The target is a DUF1488 domain-containing protein from Cupriavidus, possibly just one domain of it, and the binder is a 125-residue nanobody. The starting design has no reliably predicted way of sitting on the target. Every structure here, like every rise, fall or tie in affinity, comes from computation rather than measurement.

Target sequence: MSTAFLIFNPAPSEDGEQIGFSIAANGEDRSGFVSRSALDELAQGQIGSHLDIFERNLDRIQEVALQKWSEDPSLNPLMLGDHDF

Starting nanobody: EVQLVESGGGLVEAGGSLRLSCVASGLTTDNYALAWFRQVPGQEREFVSHIRWSSGSTYYADSVKGRFTISRDNAKNAMYLQMNELKPDDTAVYYCAAIHFSPGGGGFGRVNWFWGQGTQVTVSS

Residues are numbered sequentially along each chain, not by an antibody scheme. Each mutant carries one replacement in the nanobody and is compared with the baseline, the best design so far.

What does Gly109→Ser do in CDR3, the third binding loop?

Result: Predicted affinity decreases. Neither version settles into a dependable pose, so contacts cannot explain the loss. The loop may need glycine's flexibility or small size here.

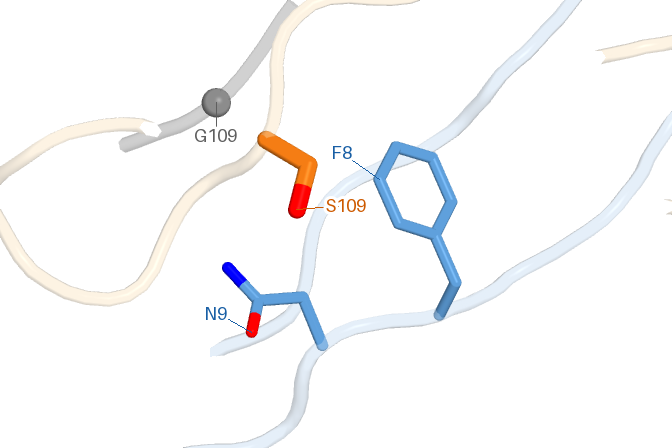
Gly109→Ser near target Phe8 and Asn9, with the old side chain in gray, the new one in orange and target residues in blue. These views use one predicted model apiece and draw its polar contacts as dashes; some don't hold up in repeat predictions, and the text doesn't count them.

How does His100→Ala, also in CDR3, fare?

Result: Predicted affinity is essentially unchanged. The alanine makes no consistent contact with the target, and the histidine ring appears to contribute little. The baseline stays.

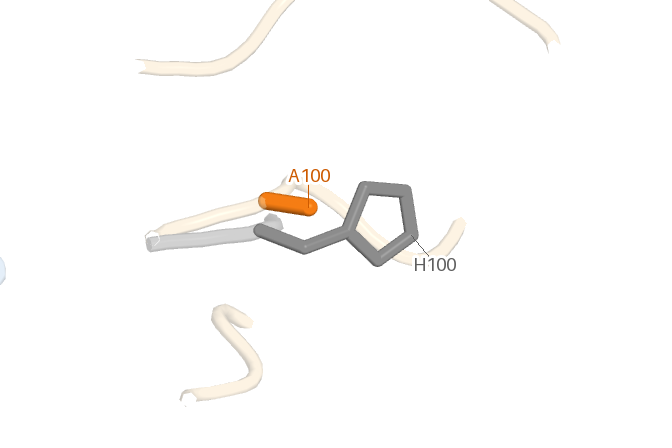
His100→Ala, with no target residue close enough to draw.

What happens with Arg52→Lys in CDR2?

Result: Predicted affinity falls. Lysine keeps the positive charge but lacks arginine's flat, hydrogen-bonding guanidinium group. Charge alone may be insufficient, though both poses are too uncertain to show why.

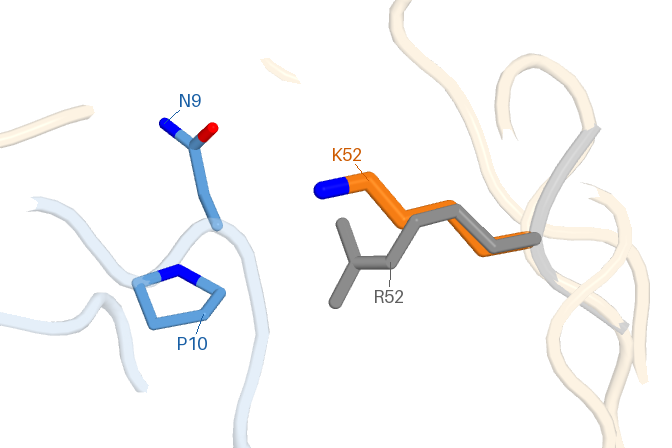
Arg52→Lys near target Asn9 and Pro10, with the old binder laid onto the new pose.

And Arg52→Asn?

Result: This mutant lowers predicted affinity too. Asparagine can form hydrogen bonds but is shorter and uncharged. With placement still unresolved, no particular contact can be blamed.

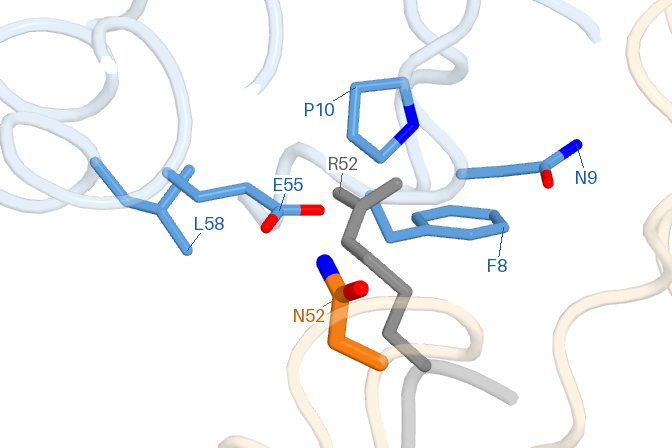
Arg52→Asn near target Phe8, Asn9, Pro10, Glu55 and Leu58, with the old binder laid onto the new pose.

What comes of Ala33→Thr in CDR1?

Result: There is a decrease in predicted affinity. Threonine adds a branch and a hydroxyl, which may be awkward here, but there is no trustworthy pose to check that against.

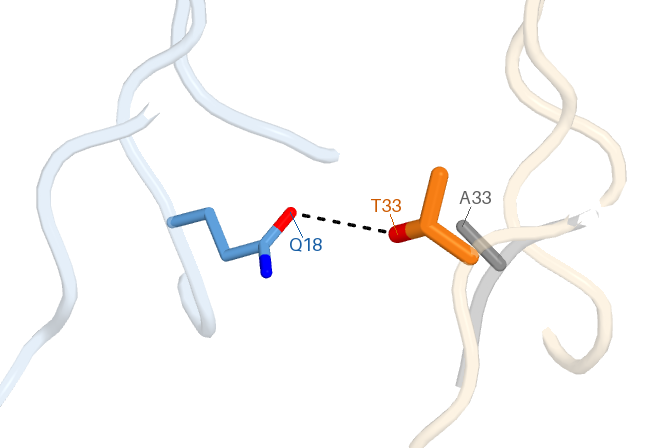
Ala33→Thr near target Gln18, with the old binder laid onto the new pose.

How does CDR3 respond to Gly107→Thr?

Result: Predicted affinity increases, and this mutant becomes the baseline. Thr107 has no persistent partner on the target, so its own contacts do not explain the gain. It may help by limiting the shapes this glycine-rich loop can adopt.

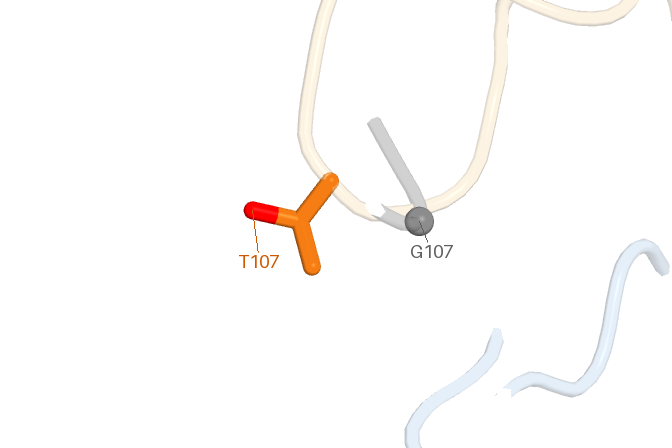
Gly107→Thr, with no target residue close enough to draw.

With Thr107 in place, what does Val111→Ala do further along CDR3?

Result: Predicted affinity increases sharply. The valine lay against target Ala24 and Asp29, whereas the alanine nestles against Phe8 and Ala24. Elsewhere, binder Ser102 gains a backbone hydrogen bond to target Asn9, and binder Arg110 forms a salt bridge with Asp29, while binder Trp113 loses contact with Ala24.

The smaller side chain probably lets the loop seat more snugly against the target's strands. Ala111 joins Thr107 in the baseline.

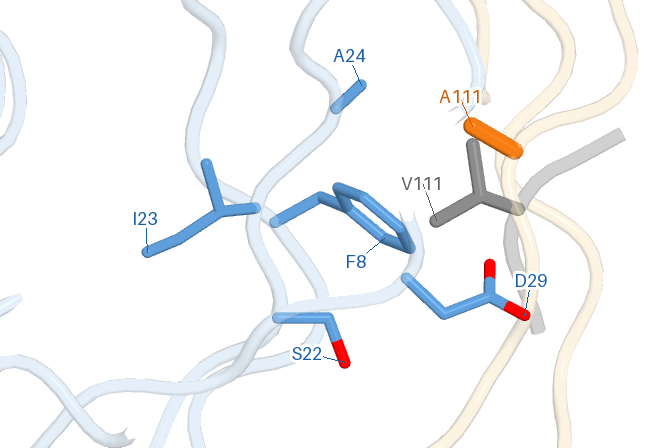
Val111→Ala among target Phe8, Ser22, Ile23, Ala24 and Asp29.

What about Phe101→Val, in the same loop?

Result: Predicted affinity drops steeply. The phenylalanine rests on Leu6 and Phe8, a hydrophobic patch on a target strand, while the valine mutant has no dependable pose. Valine is also hydrophobic, but probably too short to cover the patch.

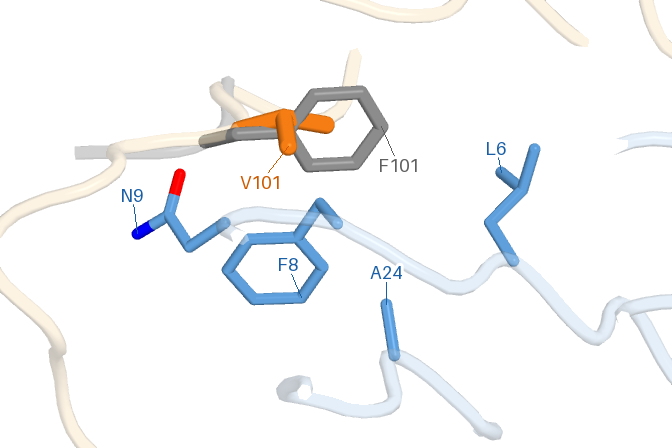
Phe101→Val laid onto the earlier design's pose, near target Leu6, Phe8, Asn9 and Ala24.

What is the effect of His100→Asp in CDR3?

Result: Predicted affinity holds about level, and the baseline stays. Neither residue engages the target consistently, which may be why this position tolerates both alanine and a negative charge.

Nearby contacts shuffle without net benefit. The backbone hydrogen bond to target Asn9 passes from binder Ser102 to Phe101. Binder Phe108 gains a backbone hydrogen bond to target Ser22 and contact with Ser31, while binder Ala111 loses touch with Ala24.

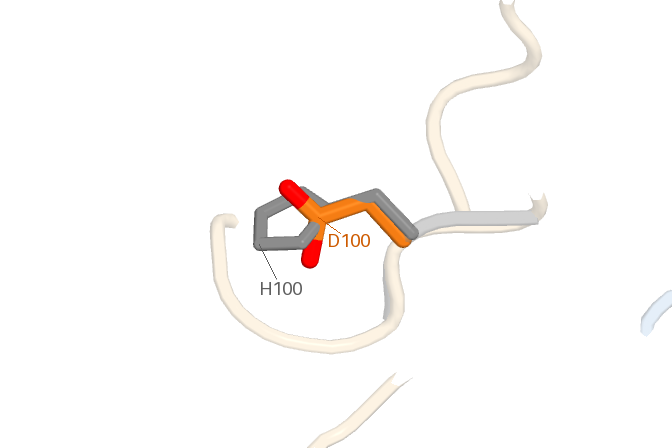
His100→Asp, with no target residue close enough to draw.

How does Phe101→Leu compare with the baseline?

Result: The decrease in predicted affinity is large. Leucine still reaches target Phe8 but gives up Leu6. Binder Ser102's hydrogen bond to Asn9 and Arg110's salt bridge with Asp29 also disappear. A broad ring spanning both hydrophobic residues may be what steadies the rest of the loop.

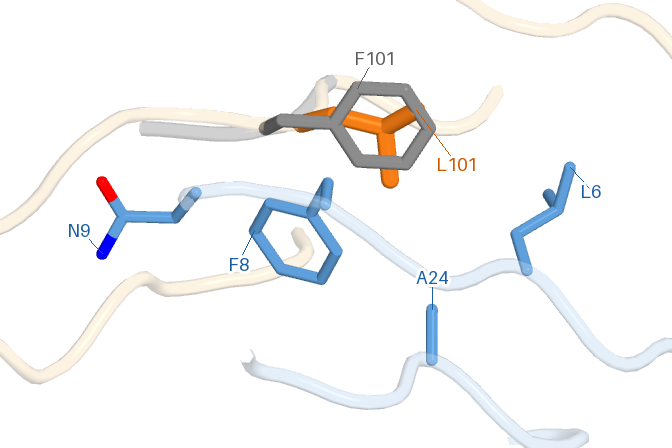
Phe101→Leu near target Leu6, Phe8, Asn9 and Ala24.

What does Ser102→Ala change in CDR3?

Result: Predicted affinity hardly moves. Alanine keeps the backbone hydrogen bond to target Asn9, which suggests the serine hydroxyl is dispensable. Binder Phe108 picks up contact with target Ser22, to no clear advantage, and Ser102 is retained.

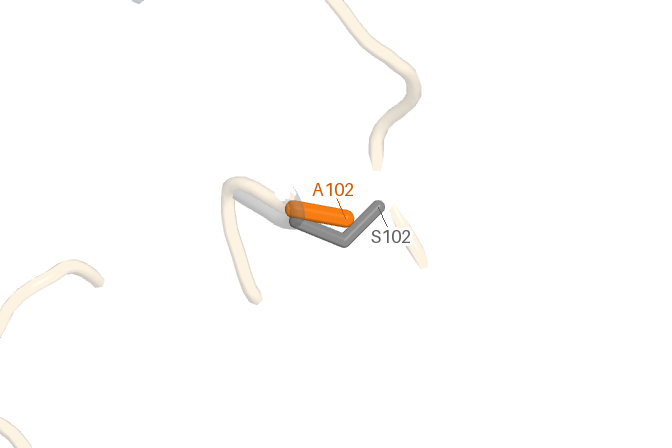
Ser102→Ala, with no target residue close enough to draw.

Back in CDR2, what does Arg52→Ser do?

Result: Predicted affinity decreases greatly. In the baseline, arginine hydrogen-bonds to the backbone of target Ile7 and to Gln62, and lies along Leu58, linking a strand to a helix. With serine, the pose becomes uncertain. Arginine's combination of reach and multiple hydrogen-bond donors seems to matter, which would also fit the lysine and asparagine results.

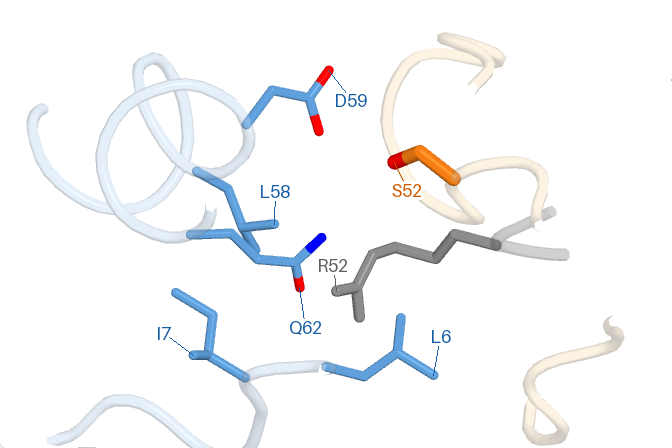
Arg52→Ser laid onto the earlier design's pose, near target Leu6, Ile7, Leu58, Asp59 and Gln62.

Where does Phe101→Tyr leave the design?

Result: Predicted affinity falls a long way. Tyrosine keeps the ring that lay on target Leu6 and Phe8, yet the mutant has no reliable placement. Its hydroxyl may be crowded or buried without a partner. Taken with valine and leucine, this points to a site that wants phenylalanine's particular shape and nonpolar surface.

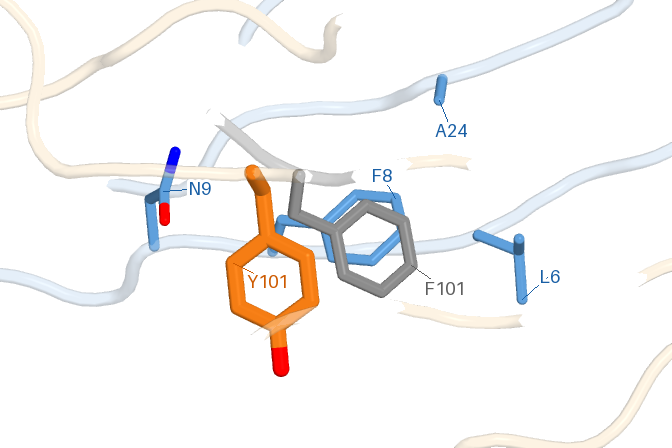
Phe101→Tyr near target Leu6, Phe8, Asn9 and Ala24.

What follows from Gly104→Ala in CDR3's run of glycines?

Result: Predicted affinity goes down. Glycine grazes target Asn9, whereas alanine has no lasting contact, and a new contact between binder Phe108 and target Ser31 does not compensate. So small a change at the interface explains little, but the loop may need a bend that glycine makes more easily.

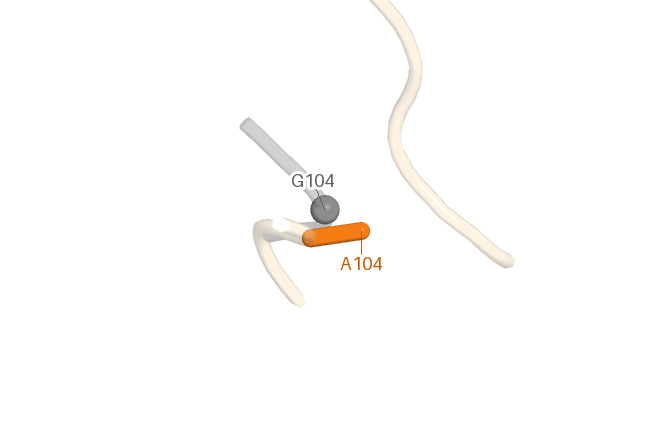
Gly104→Ala, with no target residue close enough to draw.

How does Gly109→Thr play out in that loop?

Result: A large decrease in predicted affinity follows. The glycine lightly brushes target Phe8, Asn9 and Ser22, and with threonine the pose is no longer dependable. Since serine also hurt, there may be little room for a side chain here.

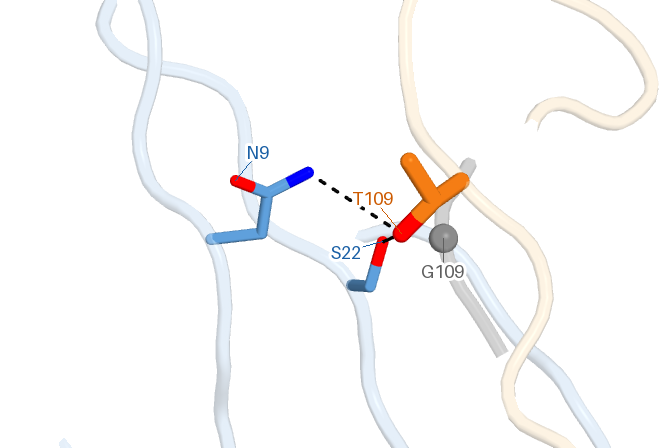
Gly109→Thr near target Asn9 and Ser22.

What does Gly105→Thr do nearby?

Result: Predicted affinity increases, and the replacement is kept. Glycine had no regular contact with the target, while threonine just reaches Asn9 and Ala11 in a target loop. Such light contact is only a partial explanation, and threonine may also stiffen CDR3 in a useful shape.

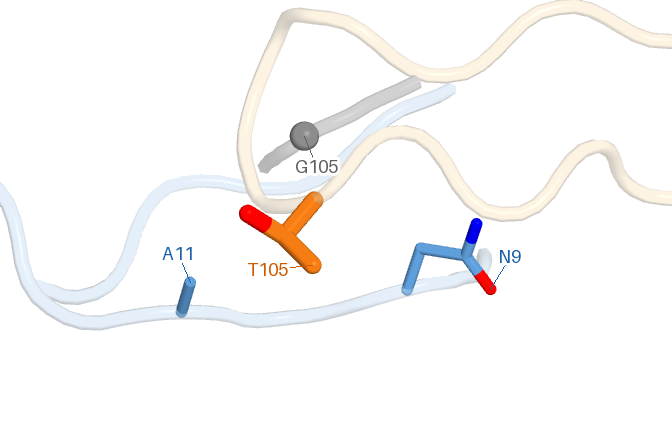
Gly105→Thr near target Asn9 and Ala11, with the old binder laid onto the new pose.

The best design overall combines Gly107→Thr, Val111→Ala and Gly105→Thr. Its predicted affinity is far above that of the start, and its interface is now modelled with confidence.

Final nanobody: EVQLVESGGGLVEAGGSLRLSCVASGLTTDNYALAWFRQVPGQEREFVSHIRWSSGSTYYADSVKGRFTISRDNAKNAMYLQMNELKPDDTAVYYCAAIHFSPGTGTFGRANWFWGQGTQVTVSS

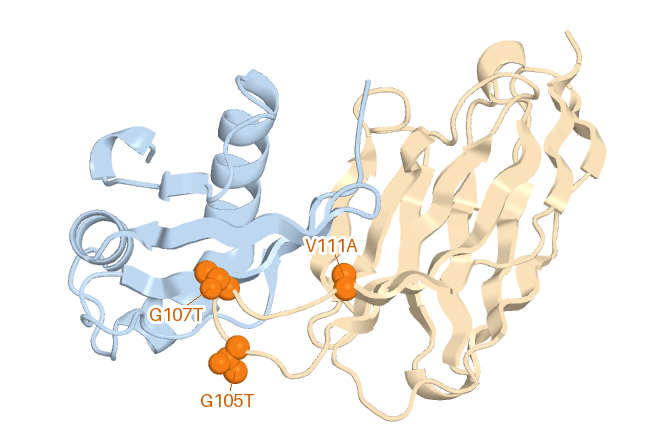
The whole final complex, with the target in pale blue, the binder in pale orange and side chains that differ from the start as orange spheres.

For this target, the predictions favor a binder that covers the hydrophobic patch at Leu6 and Phe8 and hydrogen-bonds around it. Binder Phe101 spans the patch, with Ala33, His50 and Ile99 also against Leu6. A small Ala111 fits against target Phe8 and Ala24, and a long Arg52 links the Ile7 backbone to Leu58 and Gln62.

CDR3 supplies backbone hydrogen bonds to target Asn9, Ser22 and Asp29. The predictions favor glycine at binder positions 104 and 109, but threonine at 105 and 107, with Thr107 now resting on target Ser31 and Phe33. Binder framework residues Phe37 and Phe47 cover the target's N-terminal stretch, while CDR2's Ser57 and Tyr59 meet helical Asp59 and Leu66, though none of these four was varied.

Binder positions 100 and 102 tolerate the replacements tried. The predictions argue against substituting Phe101 or Arg52, even conservatively, and against adding bulk at binder positions 33, 104, 109 or 111.